# Mutating a helical minibinder against a DUF371 domain-containing protein

Our starting design is a 64-residue minibinder that lays its first helix across loops and strands of a DUF371 domain-containing protein.

Target: MIILDEIEFEGCEKIKATHRTTIEVTKENYITERGDCIIGINSNKSVVDLNKTTKEFLKSGNEIIIEIRVENISDKIIAIGSPNLLLTNQKSIVIRKSDFIDDRTMAIKSNKAAIDVDRKIVEILKNKARGKLILWKR

Starting binder: QTAREREIERLKRELDYMDDFLNYLIYTERQLPPGSPRYREISARLAEETAAYYRVLARLKALQ

Folding the sequences together gives this model.
């Protein structure tokens, strides 16, 4: 497996991670009451900032493995790209269970949404730990 | 597969689509200046879609 890209983010005590269909990491420094898909804030990257090679790989519709890593614990998500991805949003990265695409969407047909992320990871993130999304290709 | 089972599956797919659209509307509202005309338009649509979501959810629960 080969690393395509890495995204760094921070946890926040307001993280819920309870959304049934979506995961989001955002450059914004806050979470609203309806931000139940958000697992990370103050991200160093949004979808626009992904490496050129990563964007091409995703737009070719390839399988991607997305690792959420916090301290010594990780969780893995399996999803796919699509030729229909925009990858233009300046603030956020979104992973979706469905095939719905907006300008934040990085990957679709995910096997996990925010509610499915390991609750140990969520609790550590709620204590303001730093985390990473690590994007792998097989 | 029975007609009831097919309807349950259809309603679940409909709820998932509505969740994604609600997620998009919530994000869109977040980007807009509070009280602006477009903010009010998106908030009204979000309220409308939220009500529709719970009507579909109630139909699903009635079949389960």

At one end of the interface, binder D16, D19 and D20 meet target arginines R20 and R96. Binder N23 sits in the middle, and Y27, R30 and Q31 make polar contacts farther along. All structures and binding effects here are computed, and would need experiments to confirm them.

## D16E + D19E + Y27L

Both binder aspartates form salt bridges with target R20, while Y27 hydrogen-bonds to target N89. With these mutations, binding is expected to fall far below that of the parent sequence, our best design so far. No reliable pose emerges. Longer acids may fit poorly, and leucine lacks tyrosine's hydroxyl.

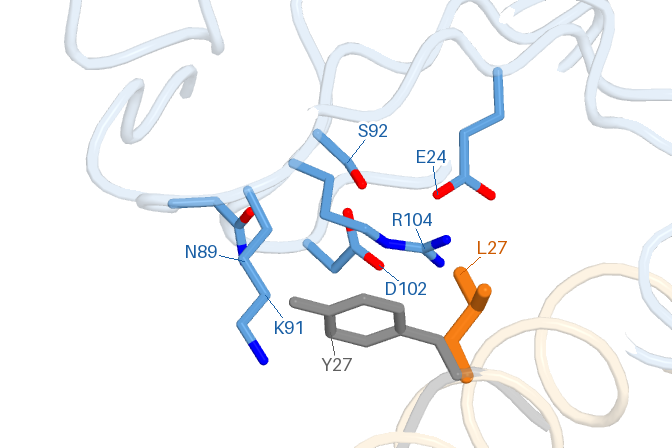
Y27L overlaid on the parent pose, with the old side chain gray, the new one orange, and target residues, including N89 and R104, blue. Each close-up shows one of several predicted models, with close polar atoms joined by dashes; some don't hold up in repeat predictions, and the text doesn't count them.

## D16E + D19H + R30E

The same aspartates change, now alongside binder R30, which pairs with target E24 and E28. As modelled, this combination appears to disfavor binding strongly. Its placement is uncertain, but putting an acid beside two glutamates plausibly contributes.

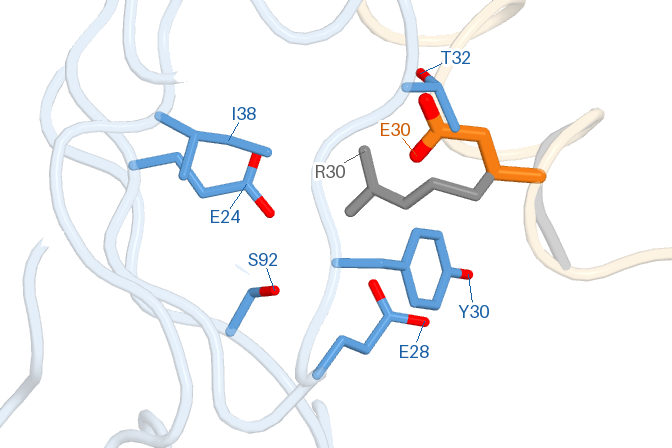
R30E overlaid on the parent pose, near target E24 and E28.

## E14K

Binder E14, on the first helix, has no stable target contact. Introducing lysine is predicted to raise binding, and E14K joins the parent sequence. K14 makes no stable contact either. Elsewhere, binder Y17 gains target F100, binder D20 adds hydrogen bonds, and binder R30 loses target Y30. The effect seems indirect, and the contacts don't reveal how it arises.

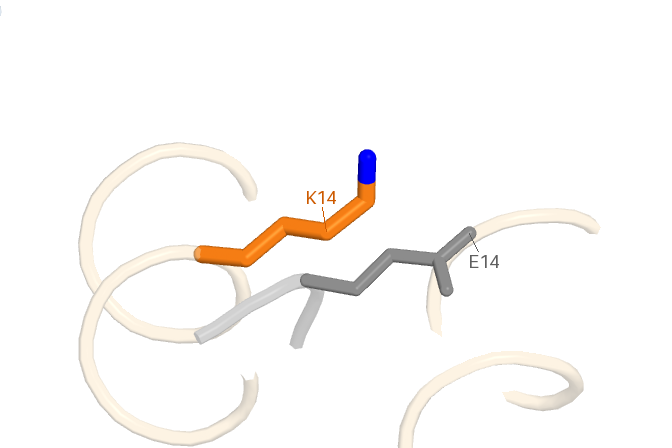
E14K, with no target residue close enough to draw.

## D19E + D20I + N23L

Binder D19 and D20 pair with target R20 and R96, respectively, and N23 hydrogen-bonds to target R96 and R104. The prediction: much weaker binding. The variant has no dependable pose, perhaps because hydrophobic side chains leave those arginines short of polar partners.

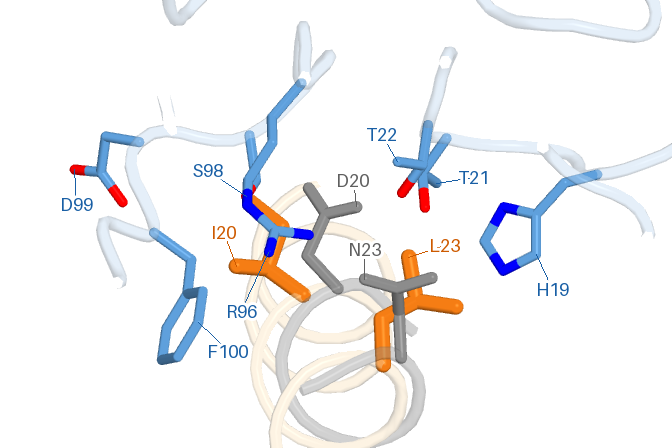
D20I + N23L overlaid on the parent pose, near target T22 and R96.

## N23F + I26E + L46Y

Binder N23 holds those two arginines, I26 rests against target R34, and L46, on the second helix, grazes it. Once all three change, binding is expected to drop sharply. F23 contacts target C37 and E26 pairs with target R34, but the central hydrogen bonds disappear, as do both salt bridges to target R20. The gains apparently cannot cover the losses.

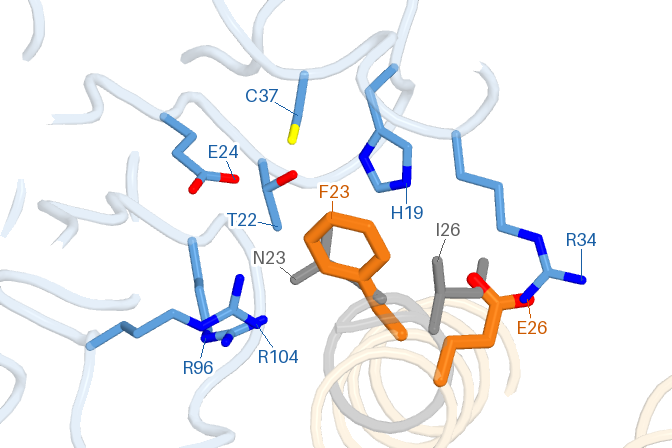
N23F + I26E, with target R34, C37, R96 and R104.

## D20G + S43T + T50E

Binder D20 bonds to target T21, T22, R96 and S98, while S43 and T50, on the second helix, have no steady partners. Taken together, these mutations appear to favor binding in the model, and all three carry forward.

G20 only brushes the target, but binder D19 gains a hydrogen bond to target T21, and E50 takes over the salt bridge to target R34 from binder E29. That new pairing may help, or glycine may let the helix settle better. We cannot separate the two.

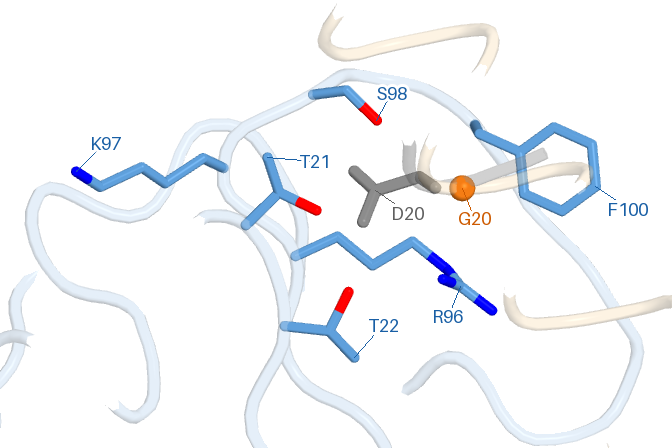
D20G, with target T21, R96 and F100.

## E41A

Binder E41, on the second helix, makes no lasting target contact. Introducing alanine is predicted to leave binding about level, so the parent sequence stays. A41 also lacks a partner, suggesting this charge matters little.

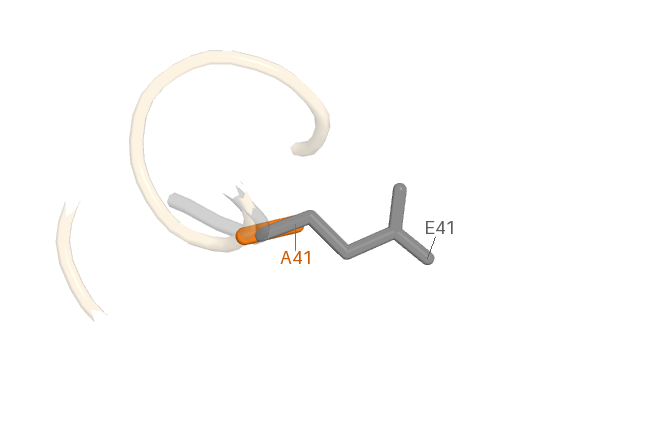
E41A, with no target residue within drawing range.

## G20R + Q31T + L46Y

Binder G20 skims target R96 and F100, Q31 hydrogen-bonds to target E28 and K91, and L46 grazes target R34. The predicted call: greatly reduced binding. We get no trustworthy pose, though an arginine beside target R96 could cause both crowding and repulsion.

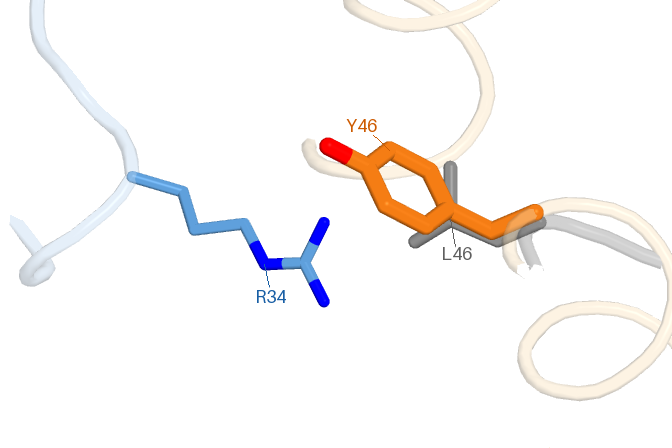
L46Y overlaid on the parent pose, beside target R34.

## D19S

Binder D19 lies against target T21 and hydrogen-bonds to it. With serine there, binding is expected to decrease steeply. No clear pose remains. Serine can hydrogen-bond too, so aspartate's reach or charge probably matters.

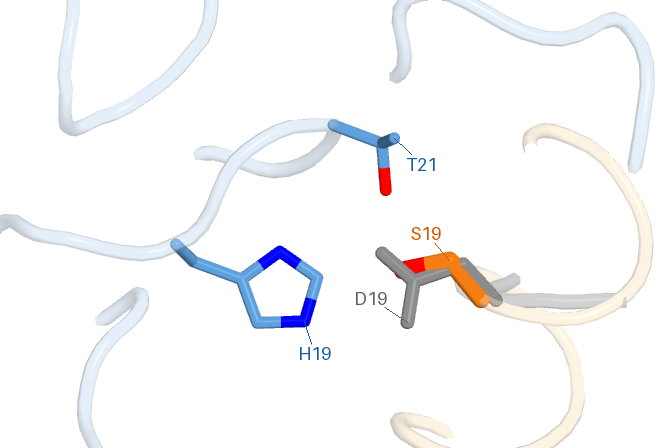
D19S overlaid on the parent pose, near target H19 and T21.

## D19G

Now the binder side chain contacting target T21 is removed altogether. On its own, D19G appears to disfavor predicted binding heavily. The placement is again unresolved, and two single mutations now suggest that this aspartate is an anchor.

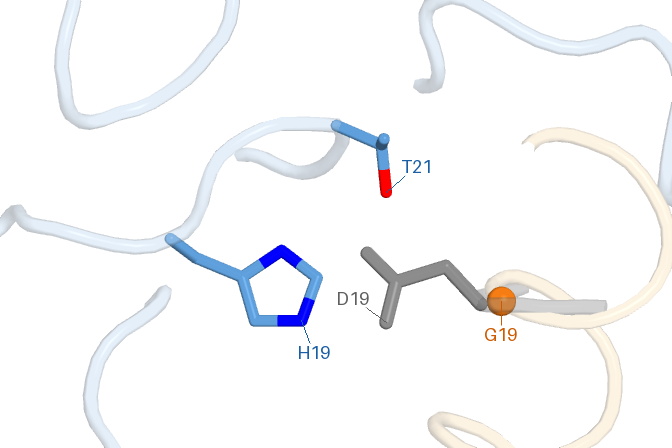
D19G overlaid on the parent pose, near target H19 and T21.

## Y27N + R30N + Q31N

Binder Y27 engages target N89 and R104, R30 bridges target E24 and E28, and Q31 bonds to target E28 and K91. Introducing three asparagines is predicted to lower binding. N27 keeps target R104 and N31 keeps target K91, but N30 merely brushes target T32. The shorter, neutral side chains probably cannot sustain the other bonds.

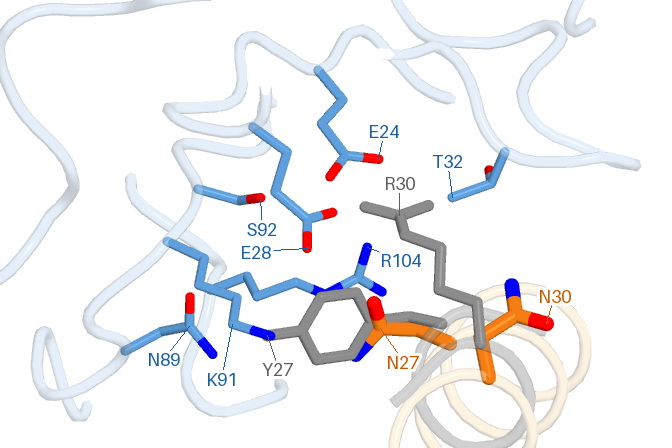
Y27N + R30N, with target E24, E28, N89 and R104.

## Y17R + G20E + Q31G

Binder Y17 rests on target D99 and F100, G20 sits near target R96, and Q31 bonds to target E28 and K91. The prediction: far weaker binding. E20 gains bonds to target R96 and S98, yet R17 and G31 lose contact, and binder F21 and Y24 come off target F100. The lost packing may outweigh a new salt bridge.

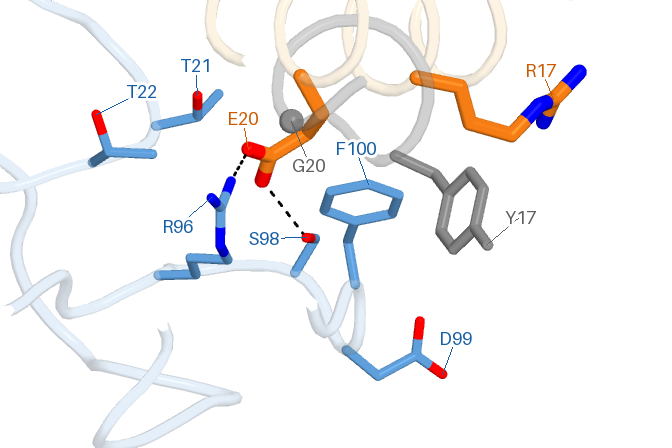
Y17R + G20E, with target R96, S98, D99 and F100.

## Y24S + I26L + Y54R

Binder Y24 lies against target F100 and D102, I26 meets target R34, and Y54, on the second helix, has no steady contact. With this variant, binding is expected to increase, and it becomes the parent sequence.

S24 keeps both neighbors and adds a hydrogen bond to target D102, while binder N23 gains a backbone hydrogen bond with target R104. L26 retains its contact, and R54 finds no steady one. The added bonds are a plausible cause, though no mutation is isolated.

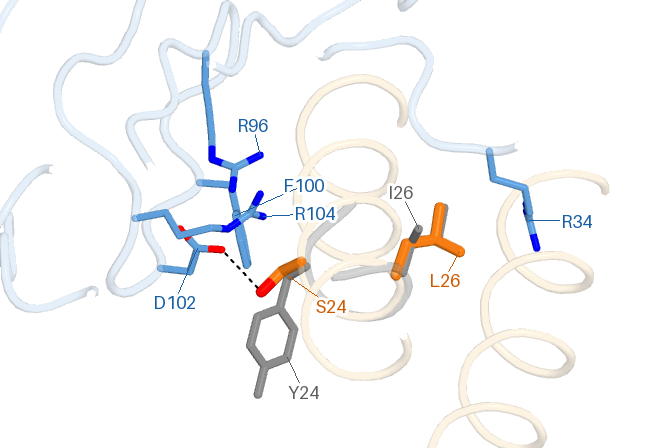
Y24S + I26L, with target R34, F100, D102 and R104.

## D16K + E50R + Y53W

Binder D16 and Y53 both bond to target R20, and E50 pairs with target R34. As a set, these mutations appear to disfavor computed binding severely. No convincing pose results, likely in part because two acids facing arginines turn positive.

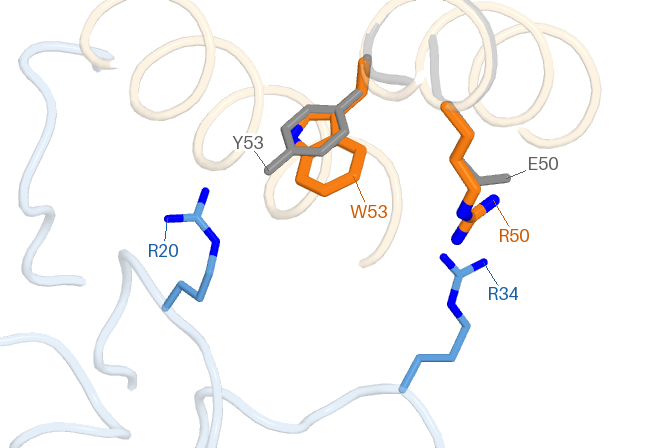
E50R + Y53W overlaid on the parent pose, beside target R20 and R34.

## N23T + L26I + Y27K

Binder N23 and Y27 both engage target R104, and L26 touches target R34. Introducing this trio is predicted to cut binding sharply. The pose is uncertain, but threonine may miss asparagine's hydrogen bonds, and lysine may repel target R104.

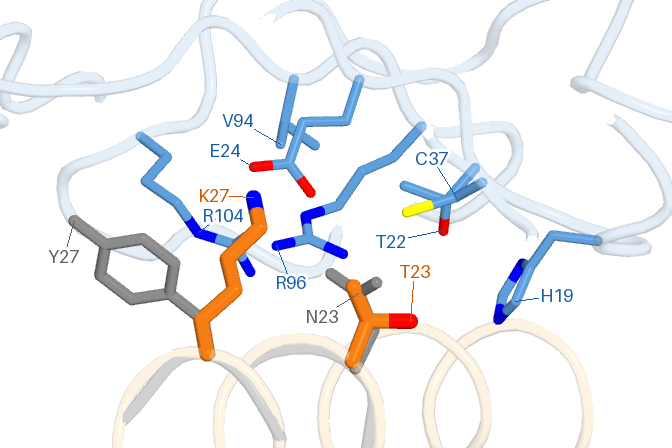
N23T + Y27K overlaid on the parent pose, near target R96 and R104.

## L26E

Binder L26 leans on target R34. The predicted call: essentially no change, so we keep the parent sequence. E26 still lies against that arginine, while binder E29 regains its salt bridge to it. Either side chain seems to supply enough packing.

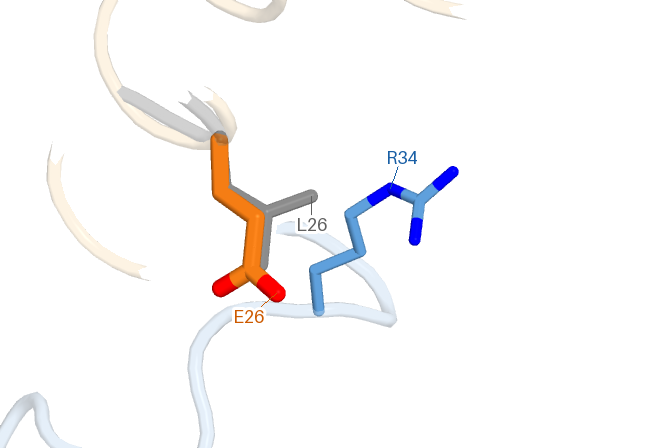
L26E, beside target R34.

## What this target wants

The best design carries E14K + D20G + Y24S + I26L + S43T + T50E + Y54R. It is predicted to bind far better than the start, with a confidently modelled interface.

Final binder: QTAREREIERLKRKLDYMDGFLNSLLYTERQLPPGSPRYREITARLAEEEAAYRRVLARLKALQ

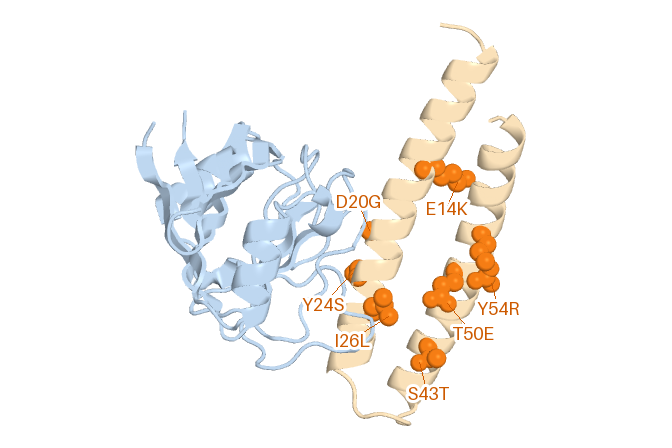
The final complex, with the target pale blue, the binder pale orange, and mutated side chains as orange spheres.

The predictions favor a binder that meets this arginine-rich surface with acids and hydrogen-bonding groups. The clearest case is aspartate at binder position 19, against target T21, where neither serine nor glycine will do.

Combined mutations give less direct support for binder N23 at target R96 and R104, binder D16 and Y53 at target R20, and binder E50 at target R34. They also favor the aromatic binder residues Y17 and F21 around target F100, with small side chains nearby: glycine at 20 and serine at 24. Farther along, binder Y27, R30 and Q31 supply long polar contacts. Binder position 26 accepts leucine or glutamate, and 41 tolerates alanine.

The predictions argue against positive charges facing the target's arginines, hydrophobic replacements for binder N23, and trading several established contacts for one new salt bridge.